# Mutations in a helical minibinder against aspartate 1-decarboxylase

The binder covered a surface of aspartate 1-decarboxylase formed by β-strands and adjoining loops, where isoleucine, proline and tyrosine side chains lay among polar and charged groups. The minibinder, 80 residues long, met this surface with two helices. All structures and outcomes were computed rather than measured, so experiments might show different effects on binding.

Target sequence: MSTDGATTTGTGSDRAPGSLRRPMMIGKIHRATVTQANLHYVGSITVDCDLLDAADLYPGQQVDVVDVTNGSRLTTYVIPGERGAGQVCINGAAAHHVRPGDTVILIAYGTMSSADARHFLPHVVFVDGDNRIVEVSDEPGQVPDGYDLEPSGLPIHDLQVAVGVE

Starting binder sequence: SEREEELAFHLAVLRLMQGELAKHRVMAAETKAEIDREAAAGGDPGEIEEKRASLKSMRGTVRGFEAFIPELKVPIAALQ

Structure prediction before any mutation:
Amino acid sequence: MSTDGATTTGTGSDRAPGSLRRPMMIGKIHRATVTQANLHYVGSITVDCDLLDAADLYPGQQVDVVDVTNGSRLTTYVIPGERGAGQVCINGAAAHHVRPGDTVILIAYGTMSSADARHFLPHVVFVDGDNRIVEVSDEPGQVPDGYDLEPSGLPIHDLQVAVGVE
Amino acid sequence: SEREEELAFHLAVLRLMQGELAKHRVMAAETKAEIDREAAAGGDPGEIEEKRASLKSMRGTVRGFEAFIPELKVPIAALQ
């Protein structure tokens, strides 16, 4: 049985480790396709509200955008897009780095106690090429069957898996 | 209280979304006006087409705000 560190949180004699608040991944929209980039617009990312609901993200919430296509990473905030339209649109100066057709991952972090972090279940949303929800998971390291096999030359009939993993 | 904190959170989000909607409406209207002026002046069709795609995207954002804001008011009313 492991001892110590984990059992002393909140009561430690030094540093008070129980007061530590950790930034934890709380929501993720995995490998969405950017539908538009508006350079001369208010800095933000427009996301279909169905995706926001699935990822448990509130409009106005901070997200990191990781562009799988070109390796860029930036921080912005989500704003609501029309439900069912599949909109994922980068607005503002970030449009210099994120282009229509790019594959992106949206990652949201929240701060919580270590105690909460041990039990927190994130919302991980997997989408197809039209940004329609394929699956919502609470296991950050797992993907739908075949989803992560792109770009390994998958058969054409498994097109949603052609996008690959993270 | 927990209820008071939750209400304050929703009210803050509502205020933010209303302000953002106003900004997005203005920018969409300005983009529409630019498109109309450039088309009337015989501007580059390719550049005009790109602005029309941007305008379509901006209008999708405006519709997103317009749908979302009433959804926020439901929990606010329940907490008041």
């Amino acid at each position: 049985m492991s001892t110590d560190g984990a059992t002393t949180t909140g009561t430690g004699s030094d540093r008070a480790p129980g007061s530590l608040r950790r930034p934890m991944m709380i929501g993720k929209i995995h490998r969405a396709t950017v539908t538009q980039a508006n350079l001369h617009y208010v800095g933000s990312i427009t996301v279909d509200c169905d995706l926001l609901d699935a990822a448990d993200l509130y409009p106005g919430q901070q997200v990191d955008v990781v562009d799988v296509t070109n390796g860029s990473r930036l921080t912005t905030y989500v704003i609501p897009g029309e439900r069912g339209a599949g909109q994922v649109c980068i607005n503002g100066a970030a449009a210099h780095h994120v282009r229509p057709g790019d594959t992106v991952i949206l990652i949201a972090y929240g701060t919580m106690s270590s105690a909460d972090a041990r039990h927190f279940l994130p919302h991980v949303v997997f989408v197809d090429g039209d940004n329609r929800i394929v699956e919502v998971s609470d296991e950050p390291g797992q993907v739908p069957d075949g989803y992560d096999l792109e770009p390994s030359g998958l058969p054409i009939h498994d097109l949603q898996v052609a996008v690959g993993v993270e | 209280s927990e209820r008071e904190e939750e209400l304050a959170f929703h009210l803050a989000v509502l205020r933010l979304m209303q302000g953002e909607l106003a900004k997005h409406r203005v920018m969409a209207a300005e983009t529409k006006a630019e498109i109309d002026r450039e088309a009337a002046a015989g501007g580059d069709p390719g550049e005009i087409e790109e602005k029309r795609a941007s305008l379509k995207s901006m209008r999708g954002t405006v519709r997103g705000f317009e749908a979302f804001i009433p959804e926020l008011k439901v929990p606010i009313a329940a907490l008041q």

Initially, helix 1 of the binder reached target Tyr41, Tyr58, Pro59, Tyr77 and Pro80. Helix 2 ran from target Gln36 and Asn38, across Thr46 and Ile79, to Pro80, Glu82 and Arg83. A script chose mutations and applied them to the template, meaning the best design so far.

## 1. H24F+S54N+P75V

H24F+S54N+P75V ranked better than the starting design and became the template. In helix 1, binder Phe24 gave up the histidine's hydrogen bond to target Tyr41 but stayed against that ring and also reached Ile79 and Asn91. In helix 2, binder Asn54 hydrogen-bonded to target Gln36, whereas serine had bonded to Asn38; position 75 made no steady contact before or after. Binder Gly60 gained a backbone hydrogen bond with target Glu82, while binder Ser57 and Met58 lost contacts with target Asn38 and Tyr41, respectively. Wider nonpolar contact may have helped, but no mutation was tested alone.

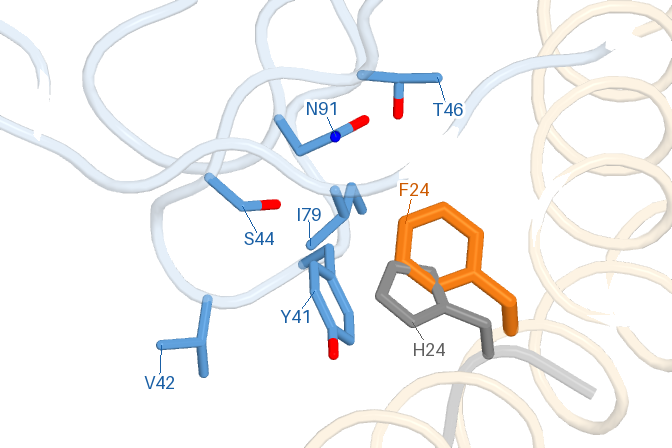
H24F, with the old side chain in gray, the new one in orange, and target residues including Tyr41, Ile79 and Asn91 in blue. Only one of the repeated predictions is pictured each time, with dashes for its possible hydrogen bonds; the description keeps to bonds found in a majority of the models.

## 2. N54Y

N54Y ranked worse, and the template was kept. Binder Asn54 had hydrogen-bonded to target Gln36 and rested against both Gln36 and Asn38. Tyrosine retained only the packing with Gln36, suggesting that a compact amide suited this polar strand better than a bulky ring.

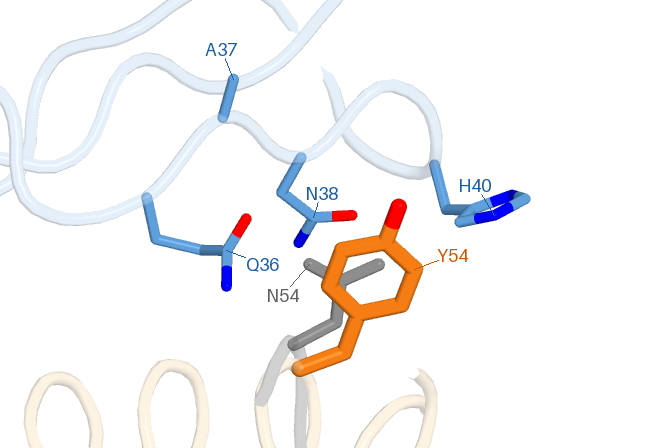
N54Y beside target Gln36, Ala37, Asn38 and His40.

## 3. A53S

With A53S in helix 2, the design ranked worse and was set aside. Alanine and serine alike only grazed target Gln36. However, binder Asn54 lost its packing and hydrogen bond with Gln36, which bonded to binder Ser57 instead. The added hydroxyl may have unsettled the neighboring polar contacts.

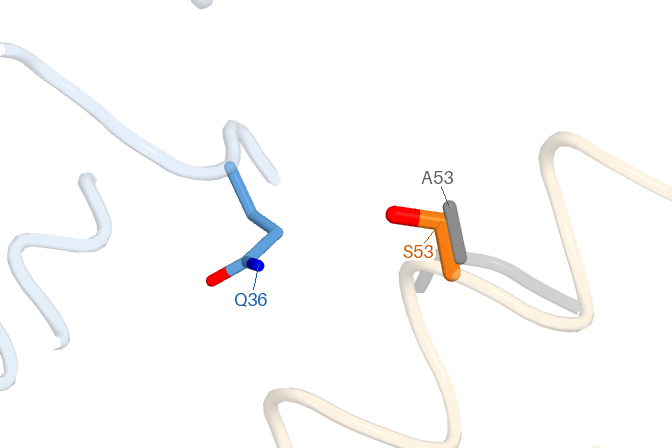
A53S next to target Gln36.

## 4. M17T

The helix 1 mutation M17T ranked far worse and was dropped. Binder Met17 had lain against target Pro59 and Pro80, whereas threonine made no lasting contact, probably being too short to reach these nonpolar rings. Contacts of binder Phe24 with target Asn91 and of binder Asn54 with target Gln36 also suffered.

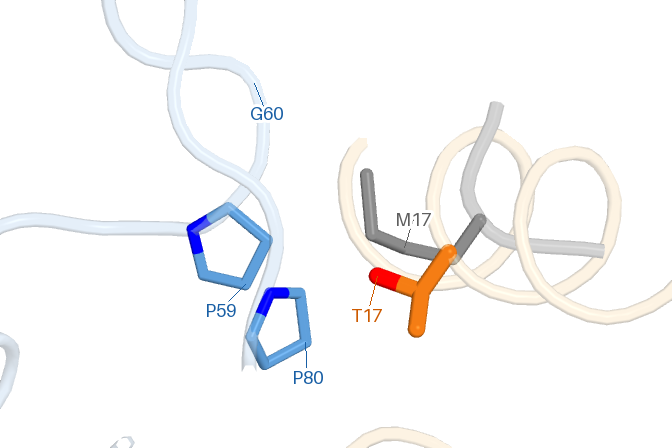
M17T with target Pro59, Gly60 and Pro80.

## 5. A53N+N54Q

A53N+N54Q ranked far worse, leaving the template unchanged. Binder Asn53 lacked even alanine's faint contact with target Gln36. Binder Gln54 left target Gln36 and Asn38 and merely brushed His40. The extra methylene may have misplaced the amide, although either mutation could have caused the decline.

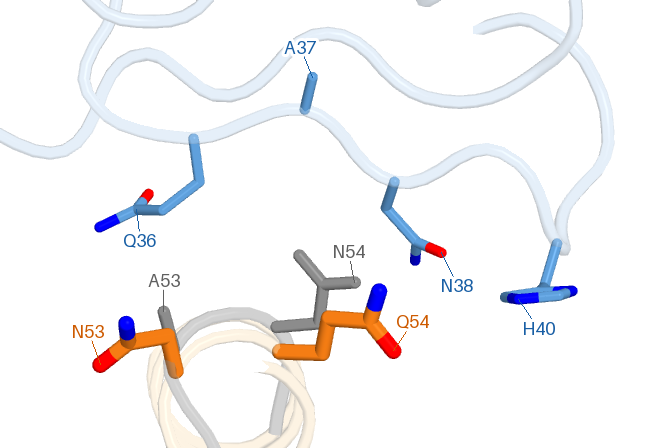
A53N+N54Q near target Gln36, Asn38 and His40.

## 6. E20D+G64V

The design carrying E20D+G64V ranked far worse and was discarded. In helix 1, binder Glu20 had hydrogen-bonded to target Tyr41 and Tyr77 and leaned on the latter; the shorter aspartate kept only the Tyr77 bond. In helix 2, binder Val64 pressed against target Pro80 and Gly81, which glycine had only skimmed. Binder Phe24 lost target Asn91, and binder Asn54 lost target Gln36. Reduced reach, crowding, or both may have been responsible.

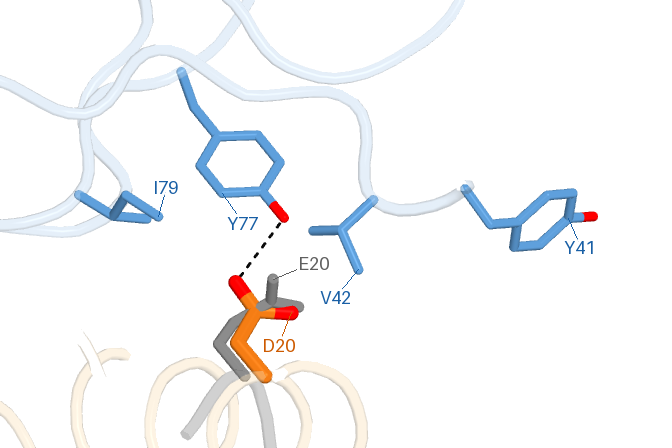
E20D among target Tyr41, Val42, Tyr77 and Ile79.

## 7. F68Y

F68Y, in helix 2, ranked worse and was not retained. Binder Tyr68 preserved phenylalanine's contacts with target Pro59 and Pro80 and added Cys49, while binder Asn54 lost packing against target Gln36. One possible cost was placing a hydroxyl in largely nonpolar surroundings.

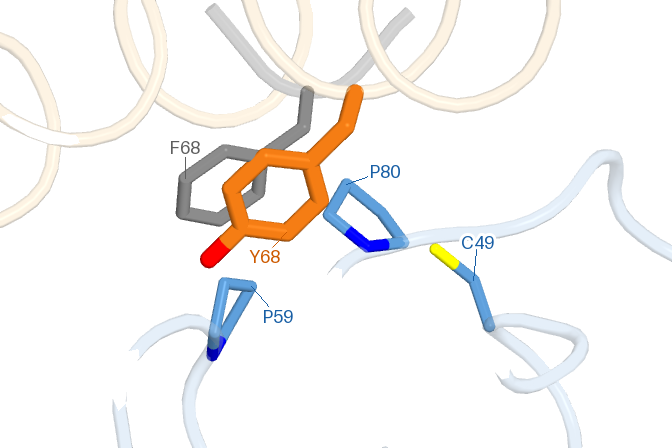
F68Y beside target Cys49, Pro59 and Pro80.

## 8. T61M+F68W

Combining T61M+F68W in helix 2 gave a design that ranked far worse, so the template stood. Binder Thr61 had hydrogen-bonded to target Thr46 and nestled against Thr46 and Ile79, while binder Phe68 had covered target Pro59 and Pro80. The variant could not be placed reliably on the target. Either larger side chain might have obstructed a close fit.

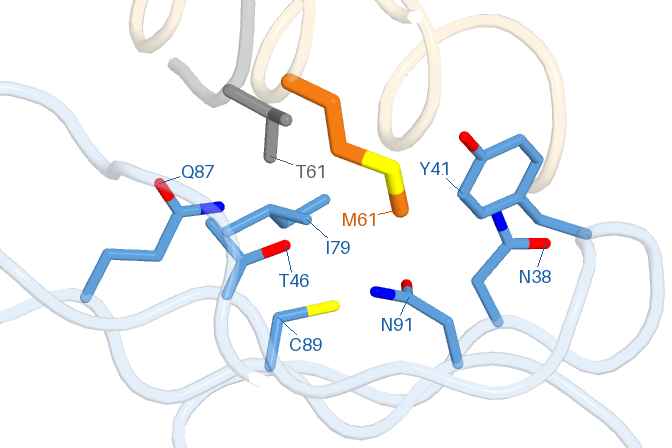
T61M with target residues including Thr46, Ile79 and Gln87.

## 9. G60N+G64T

G60N+G64T also ranked far worse and was rejected. These helix 2 glycines had faced target Pro80 to Glu82, with binder Gly60 bonding to the Glu82 backbone. The variant's placement was too uncertain to assign contacts. Both designs with a β-branched residue at binder position 64 had fared badly, hinting at limited room, but neither isolated that change.

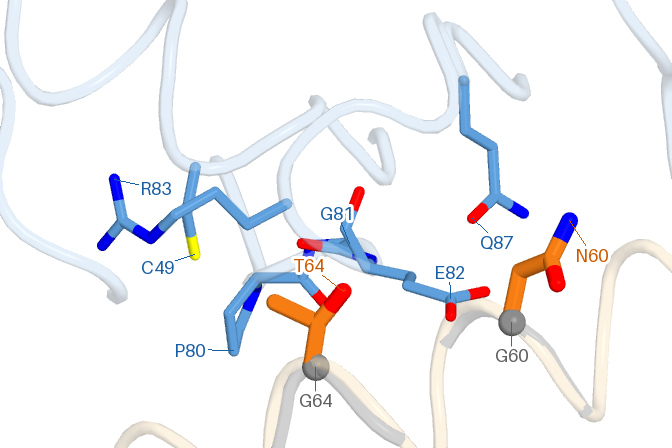
G60N+G64T laid onto the template's pose, near target Pro80, Gly81, Glu82 and Gln87.

## 10. K23M+F65Y

With K23M+F65Y, the design ranked far worse and was not carried forward. Binder Lys23 in helix 1 had contacted target Tyr41, and binder Phe65 in helix 2 had sat on target Ile79 and Pro80. No dependable model of the complex emerged. A hydroxyl may have been unfavorable on that nonpolar patch, but its effect could not be separated from losing the lysine.

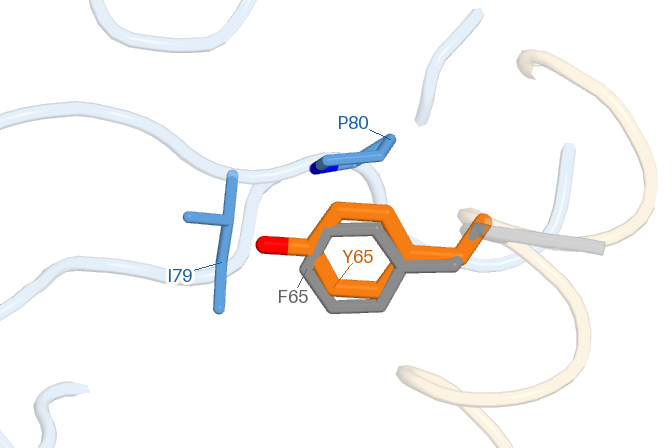
F65Y with target Ile79 and Pro80.

## 11. V13I+G60Q

V13I+G60Q ranked better and became the new template. In helix 1, binder Ile13 made only marginal contact with target Pro59, as valine had. Binder Gln60 kept the backbone hydrogen bond to target Glu82 and added packing against Gln87. That addition plausibly contributed, though the mutations were not separated. Position 60 evidently did not require glycine.

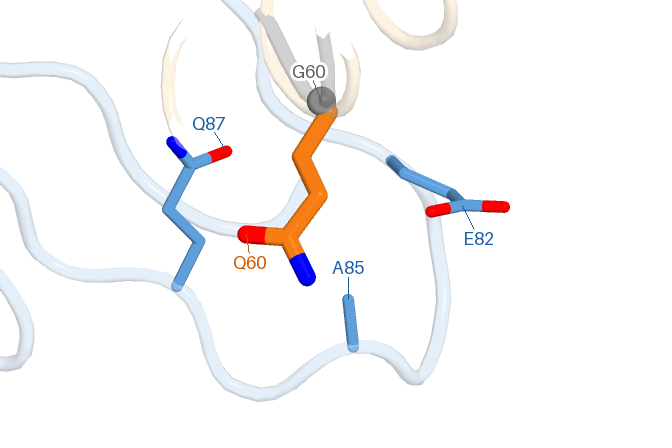
G60Q beside target Glu82, Ala85 and Gln87.

## 12. F24L+S57E

Against the new template, F24L+S57E ranked far worse and was dropped. Binder Leu24 kept target Tyr41 but lost Ile79, and binder Lys23 no longer met Tyr41. In helix 2, binder Glu57 retained serine's interactions with target Gln36 and Gln87, hydrogen-bonded to Thr35 and reached Cys89. Lost aromatic packing or partial burial of a charge may have outweighed these additions.

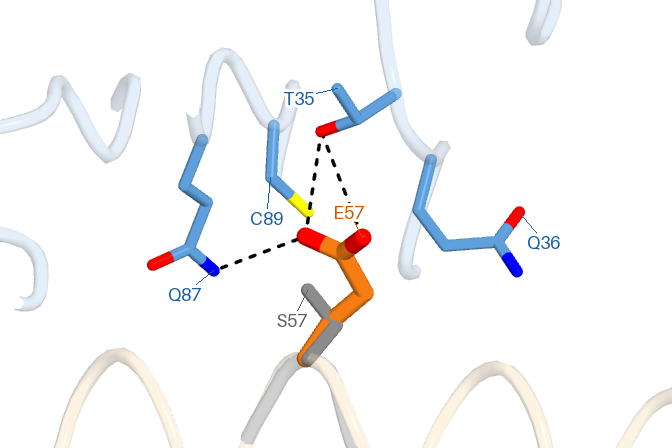
S57E among target Thr35, Gln36, Gln87 and Cys89.

## 13. F65L

The single mutation F65L ranked better and was adopted into the template. Binder Leu65 stayed on target Pro80 but gave up Ile79. Meanwhile, binder Met17 gained contact with Ile79, and binder Glu20 settled against target Tyr77. A smaller, still nonpolar residue may have allowed helix 1 to fit more closely.

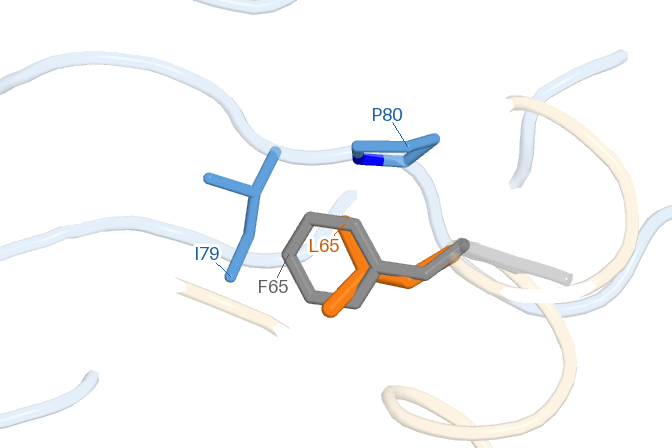
F65L next to target Ile79 and Pro80.

## 14. I13M+A53G

I13M+A53G ranked worse, and the template was retained. Binder Ile13 by now rested on target Tyr58, and methionine added Pro59. Binder Gly53, like alanine, scarcely met target Gln36. Binder Glu71 gained a salt bridge to target Arg83, but hydrogen bonds from binder His10 to target Tyr58 and from binder Gln60 to target Glu82 disappeared. Those losses, or glycine's low helix propensity, could explain the result.

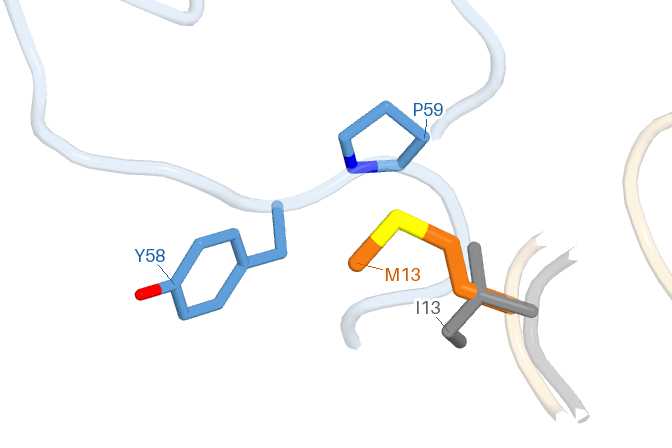
I13M beside target Tyr58 and Pro59.

## 15. K23A+M27H+L72I

The triple mutant K23A+M27H+L72I ranked worse and did not replace the template. In helix 1, binder Ala23 touched target Tyr41, which lysine no longer did steadily, and binder His27 added Tyr41 to methionine's contact with target His40. In helix 2, binder Ile72 lost leucine's glancing contact with target Tyr58. The same salt bridge appeared and the same hydrogen bonds vanished as in design 14, possibly an unfavorable exchange, though no single mutation could be blamed.

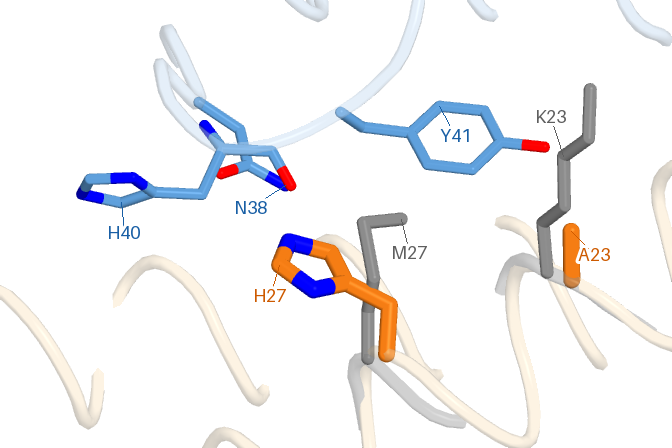
K23A+M27H near target Asn38, His40 and Tyr41.

## The final design and the target's preferences

Design 13 was the best overall. It carried V13I+H24F+S54N+G60Q+F65L+P75V, ranked far better than the start, and had a confidently predicted interface.

Final binder sequence: SEREEELAFHLAILRLMQGELAKFRVMAAETKAEIDREAAAGGDPGEIEEKRANLKSMRQTVRGLEAFIPELKVVIAALQ

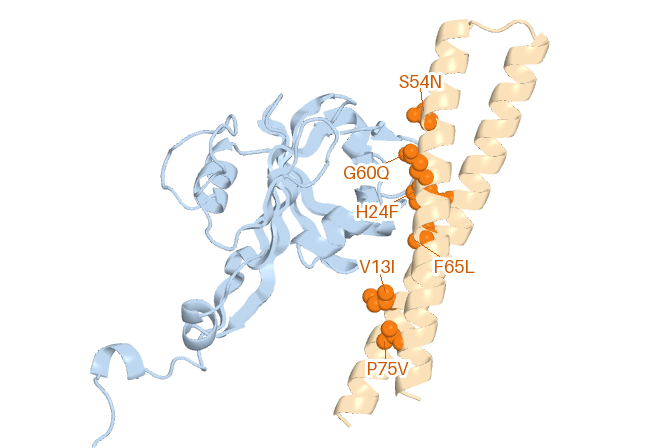
The final complex, with the target in pale blue, the binder in pale orange, and side chains that differ from the start as orange spheres.

The predictions favored a nonpolar center over target Pro59, Ile79 and Pro80. The binder supplied it through a long Met17, aromatic Phe24 and Phe68, and a moderately sized Leu65, with Phe9, His10 and Ile13 covering target Tyr58 nearby. Around this center, polar binder residues found target partners: Glu20 with Tyr77, Thr61 with Thr46 and Gln87, Ser57 with Gln87, and Arg63 and the Gln60 backbone with Glu82. Asparagine was preferred to tyrosine at binder position 54, although it was not among the final model's steady contacts.

Single mutations argued against shortening binder Met17 to threonine or adding a hydroxyl at positions 53 and 68. Less certainly, because they came from combined mutations, the predictions disfavored enlarging binder Thr61 or Gly64, shortening Glu20, charging position 57, and placing leucine at 24 or tyrosine at 65. Overall, they favored side chains sized to preserve the fit of both helices over those that simply touched more of the target.